# Side-chain changes in a minibinder against a Helicobacter STAS domain protein

The binder covered a mostly helical surface of a STAS domain-containing protein from Helicobacter, where aromatic and aliphatic side chains lie alongside several charged ones. The 78-residue minibinder met this surface with its first two helices.

Target sequence: MPNVFTMEGGIEDRRLSVVCTGQIRDYDEYKNFKSDLFELAETDEISHLKNKAFDVLEVKFIDSHPLPTCLIGFFLKLYERDKISVNLITNENKMLSFFIAMFLDEKLNVKLFL

Starting binder sequence: SDEEDTEEFHSILLKIYAEKIKKVKSKGSSGEAKKKIKSLTKKLIKVALSLGVPISQAKNALSKYVSKDKFDKVLKEV

All structures were computed, and every statement about binding is a prediction from a modelled interface, not a measurement. Each variant was made from the working design, the best design up to that point, and compared with it. Residues belong to the binder unless assigned to the target.

## D2M

D2M made the binder stickier toward the target in the prediction. Near the start of helix 1, D2 had lain against target Y27, Y30 and K31 and formed a salt bridge with target K34. M2 instead touched target Y27 and C70. A flexible nonpolar side chain apparently suited this patch well enough to outweigh the lost charge pair. The change was kept.

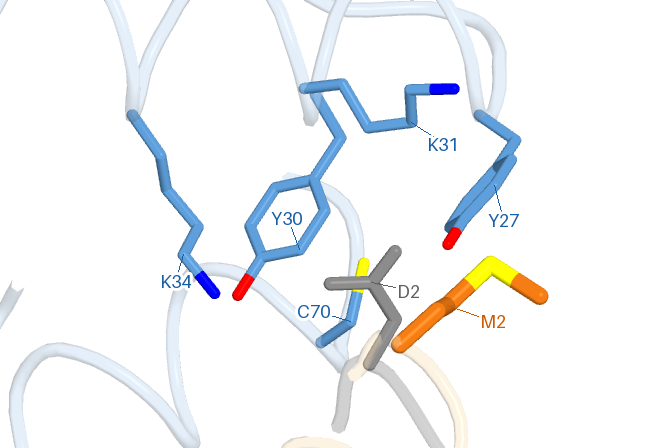
D2M beside target Y27, Y30, K31, K34 and C70, with the old side chain gray, the new one orange and target residues blue. Only one of the repeated predictions is pictured each time, with dashes for its possible hydrogen bonds; the text goes by what most predictions agree on, which may be fewer bonds.

## L51T

With L51T, predicted affinity rose greatly. L51, in helix 2, had contacted only target F98, whereas T51 reached both F98 and T69 of the target. The shorter, branched threonine may have let the helix settle more comfortably against this surface. T51 entered the working design.

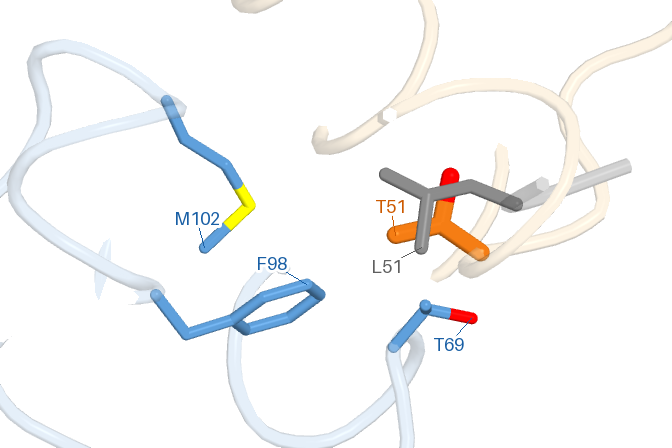
L51T with target T69, F98 and M102.

## T51Q

The T51Q variant was predicted to perform far worse than the working design. Glutamine still touched target F98 but lost target T69, as in the earlier arrangement with leucine. Since glutamine is also polar, threonine's advantage probably lay in its compact shape more than in its polarity. T51 stayed.

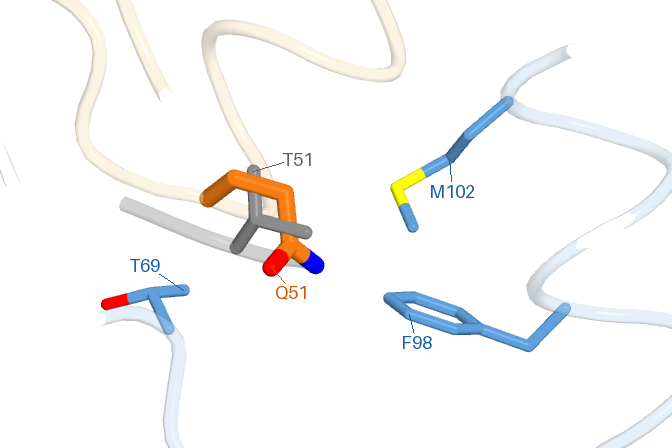
T51Q with target T69, F98 and M102.

## D5T and F9N

Making D5T and F9N together was predicted to compromise binding severely. In helix 1, D5 had formed salt bridges with target K34 and K77 and a hydrogen bond to target Y30, while F9 had nestled among target T69, I72, M102 and L104. The variant could not be placed reliably on the target, so its contacts were unknown. It removed both a charge and a large hydrophobic group, and neither loss could be blamed alone. Both changes were dropped.

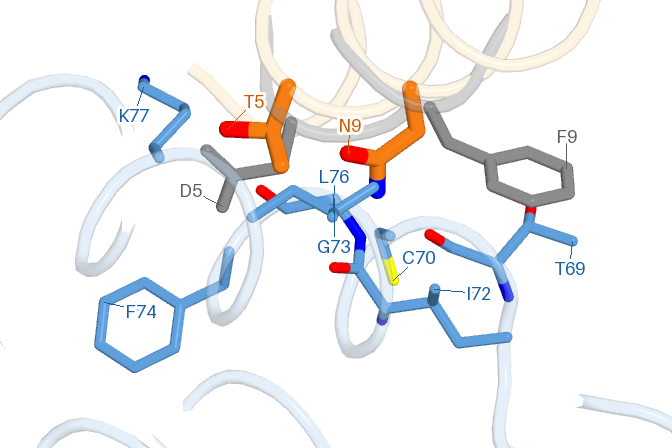
D5T and F9N laid onto the earlier design's pose, with target T69, C70, I72, G73, F74, L76 and K77.

## K43F

K43F pushed predicted binding downward. K43, in helix 2, had rested against target F103, but phenylalanine found no lasting contact with the target. The rigid ring presumably could not follow the path of the flexible lysine. The change was not kept.

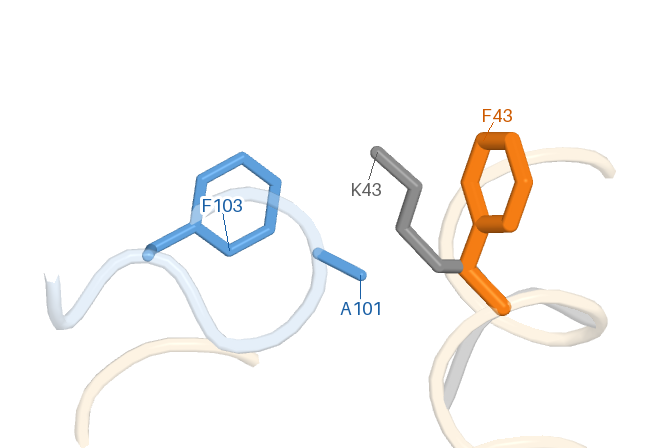
K43F with target A101 and F103.

## K43R

For K43R, the computed verdict was an equivalent binder. Arginine retained the contact with target F103, added one with target A101, and hydrogen-bonded to the backbone of target I100 and A101. These additions brought no evident gain, for reasons the contacts did not reveal. The working design kept K43.

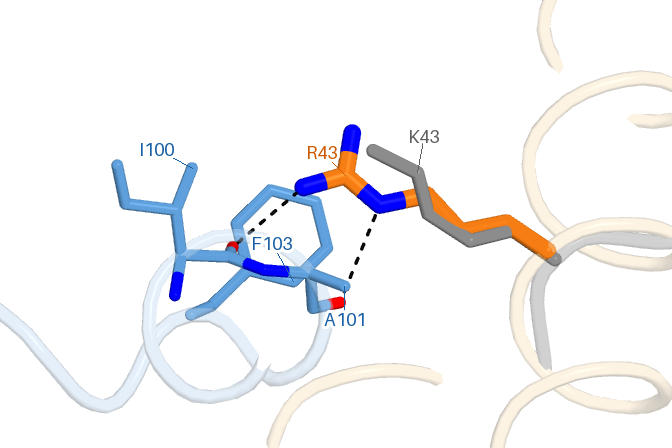
K43R with target I100, A101 and F103.

## L13R

L13R left the modelled binder far less sticky toward the target. Both side chains at this helix 1 position touched target M102, and neighbouring I12 even gained contacts with target E80 and K107. Lost contacts therefore did not explain the result. A likely cost was placing a charged group against nonpolar methionine, where it would have to shed water. L13 was retained.

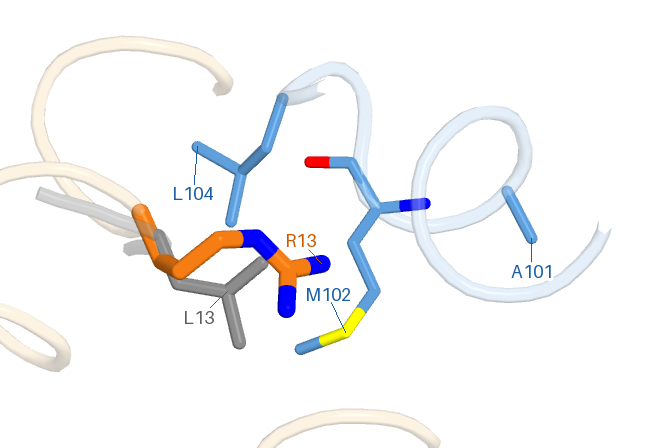
L13R with target A101, M102 and L104.

## Y17F

Relative to the working design, Y17F raised the predicted affinity. Y17, in helix 1, had leaned on target F103 and hydrogen-bonded to the backbone of target A101. F17 gave up that bond and lay against both M102 and F103 of the target. Removing the hydroxyl may have let the ring fit this hydrophobic patch better. The change was carried forward.

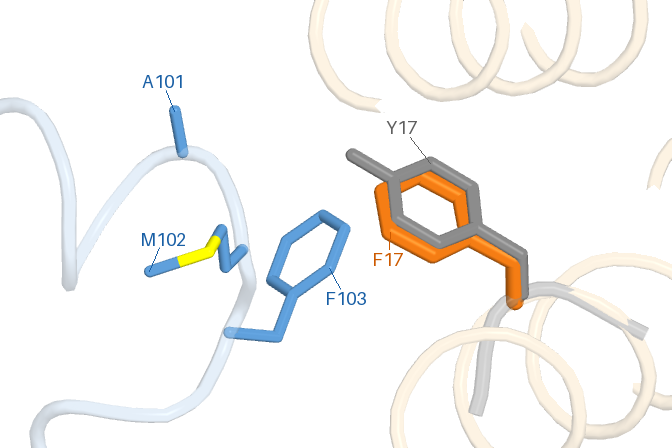
Y17F with target A101, M102 and F103.

## F9M

The F9M variant performed on par with the working design in the prediction. Methionine kept target T69, I72 and M102, and exchanged target L104 for G73 and L76. Elsewhere, S50 reached target F98, F17 lost target M102, and T51 traded its packing against target T69 for a backbone hydrogen bond. The gains and losses seemed to balance, and F9 stayed.

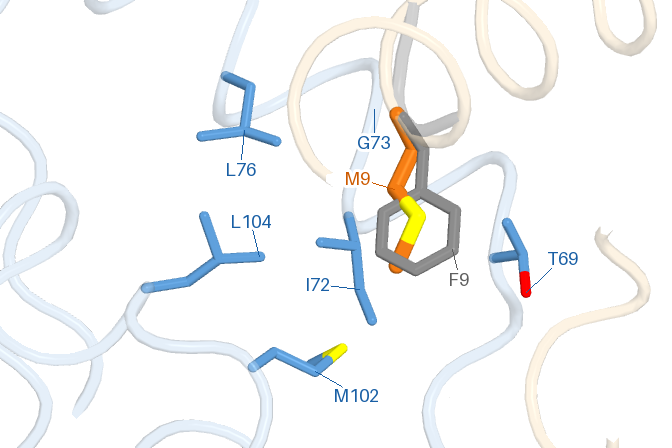
F9M with target T69, I72, G73, L76, M102 and L104.

## F9V

F9V was expected to leave binding essentially untouched. The smaller valine reached only target T69 and I72. D5, T6 and S50 each gained a target contact, while M2, I16 and F17 each lost one. Together with F9M, this suggested that position 9 accepted nonpolar side chains of different sizes and did not need a ring. The change was not adopted.

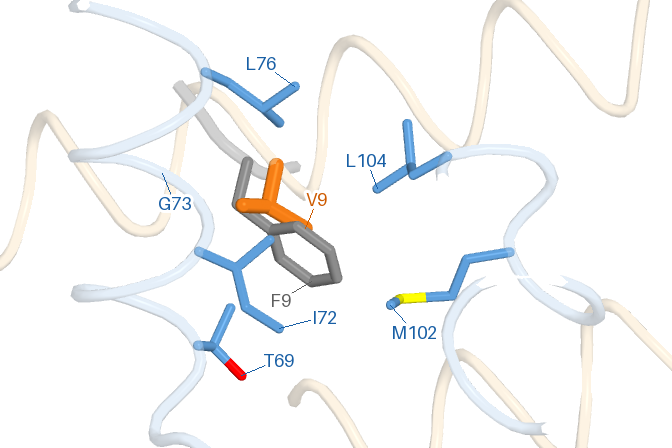
F9V with target T69, I72, G73, L76, M102 and L104.

## K20W and T51H

Together, K20W and T51H drove predicted binding sharply downward. W20, in helix 1, touched target F103 as lysine had, and H51 retained target T69 and F98. The only contact lost was between F17 and target M102, which hardly explained so large a drop. Added bulk at position 51 would fit the leucine and glutamine results, but the two changes were not separated. Neither was kept.

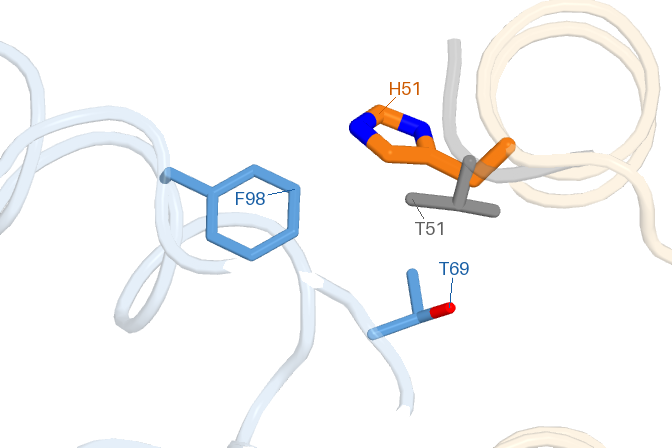
T51H with target T69 and F98.

## S1R

The S1R variant was computed to be an equivalent binder. The terminal serine had only grazed target K34, and arginine settled on no partner. M2 lost its contacts with target Y27, Y30 and C70, while E3 picked up target Y27 and D5 target Y30, perhaps in compensation. S1 remained.

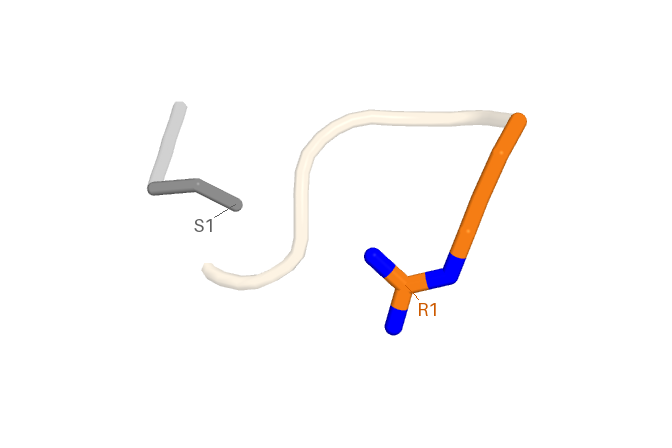
S1R with the old binder laid onto the new pose and no target residue near enough to be drawn.

## T6K

T6K made the modelled binder neither more nor less sticky. T6, in helix 1, had sat at the limit of contact with target T69 and C70. Lysine lay against target C70, and D5 gained packing with target Y30. These contacts apparently added little, and T6 was retained.

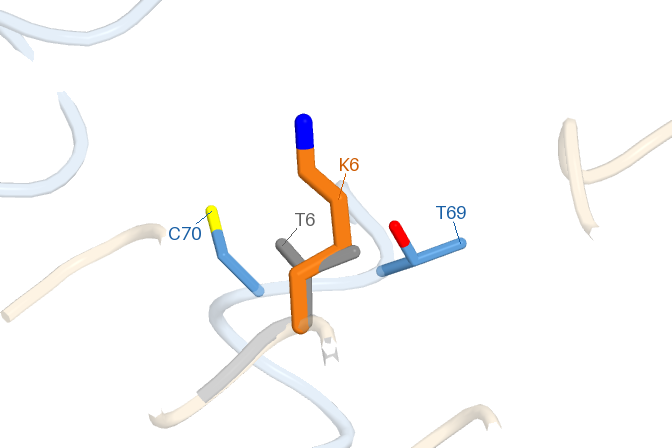
T6K with target T69 and C70.

## T6Y

With T6Y, predicted affinity was neither raised nor lowered. Tyrosine turned threonine's marginal contacts with target T69 and C70 into definite packing. Small, charged and aromatic side chains had now fared alike, suggesting that position 6 was tolerant but contributed little. The working design was unchanged.

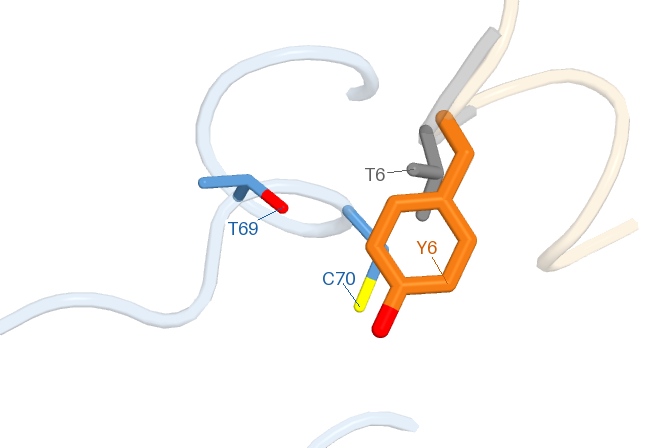
T6Y with target T69 and C70.

## D5E

The D5E variant was predicted to perform about as well as the working design. Glutamate preserved the hydrogen bond to target Y30 and the salt bridges with target K34 and K77, and added packing against target G73 and K77. E4 also paired with target R81, while M2 lost target Y30. The carboxylate seemed to matter more than the length of its side chain. D5 stayed.

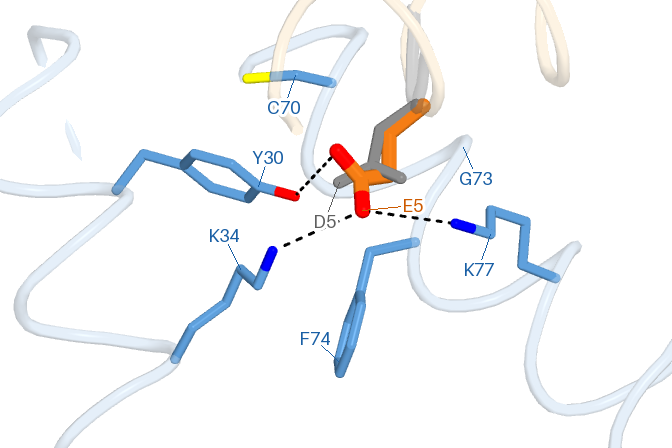
D5E with target Y30, K34, C70, G73, F74 and K77.

## E8I and K43R

Making E8I and K43R together was predicted to improve binding. E8, in helix 1, had touched target K77 and formed a salt bridge with target R81. I8 lay against both, plausibly along their aliphatic stems, while E4 took over the salt bridge. R43 kept lysine's contacts with target A101 and F103 and added hydrogen bonds to the backbone of target I100 and A101. S1 and D5 also gained contacts with target Y30.

The earlier neutral result for K43R pointed toward E8I or the combination, but E8I was never tried alone. Both changes were carried forward.

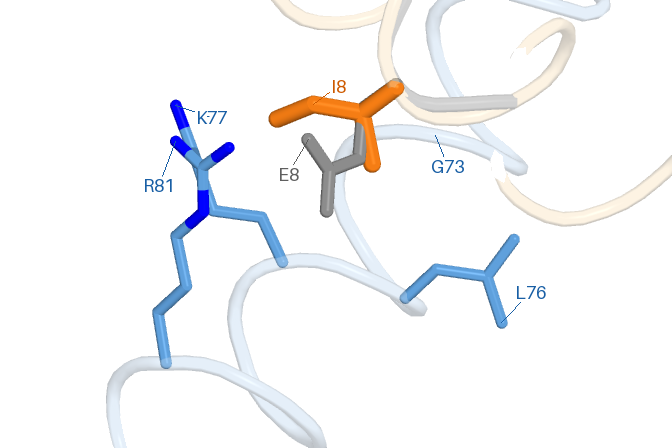
E8I with target G73, L76, K77 and R81.

## D5W

D5W sent predicted binding steeply downward. Tryptophan still hydrogen-bonded to target Y30 and touched target C70, F74 and K77, but could not form aspartate's salt bridges with target K34 and K77. S1 and M2 also lost target Y30, and E4 lost target R81. The missing charge, perhaps compounded by bulk, was the likely cause. D5 was retained.

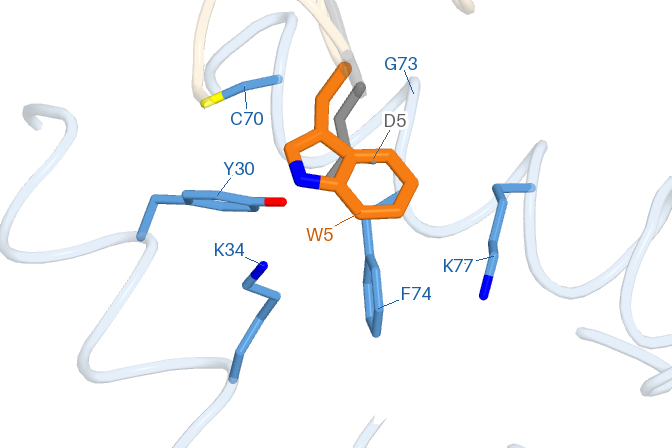
D5W with target Y30, K34, C70, G73, F74 and K77.

## The resulting design

The best design overall combined D2M, E8I, Y17F, K43R and L51T. It was predicted to bind far better than the starting design, and its interface was modelled with confidence.

Final binder sequence: SMEEDTEIFHSILLKIFAEKIKKVKSKGSSGEAKKKIKSLTKRLIKVALSTGVPISQAKNALSKYVSKDKFDKVLKEV

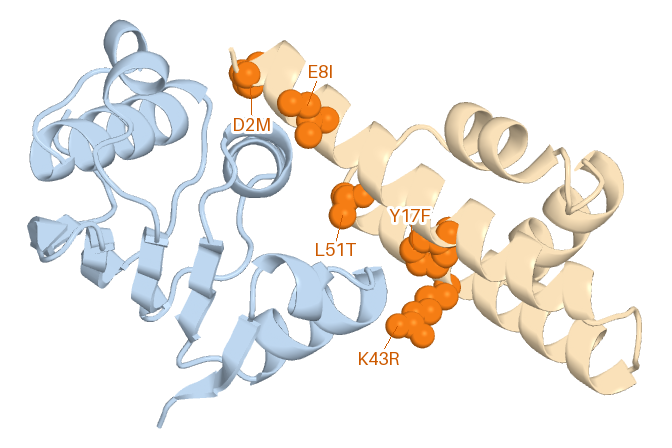
The whole final complex, with the target pale blue, the binder pale orange and side chains that differ from the start as orange spheres.

## What the predictions favored

The predictions favored an acidic residue at binder position 5, either aspartate or glutamate, to engage target Y30, K34 and K77. Along the same helix they favored nonpolar side chains: methionine at 2 near target Y27 and C70, leucine at 13 against target M102, and phenylalanine at 17 against target M102 and F103. Phenylalanine, methionine and valine served about equally at 9, beside target T69 and I72. In helix 2, compact threonine was strongly preferred at 51, against target T69 and F98. Arginine at 43, reaching the target backbone, was favored in combination with isoleucine at 8. Positions 1 and 6 accepted the changes tried without benefit.

The predictions disfavored a bulky, uncharged residue at 5, arginine at 13, phenylalanine at 43 and longer side chains at 51, as well as the pairs D5T with F9N and K20W with T51H.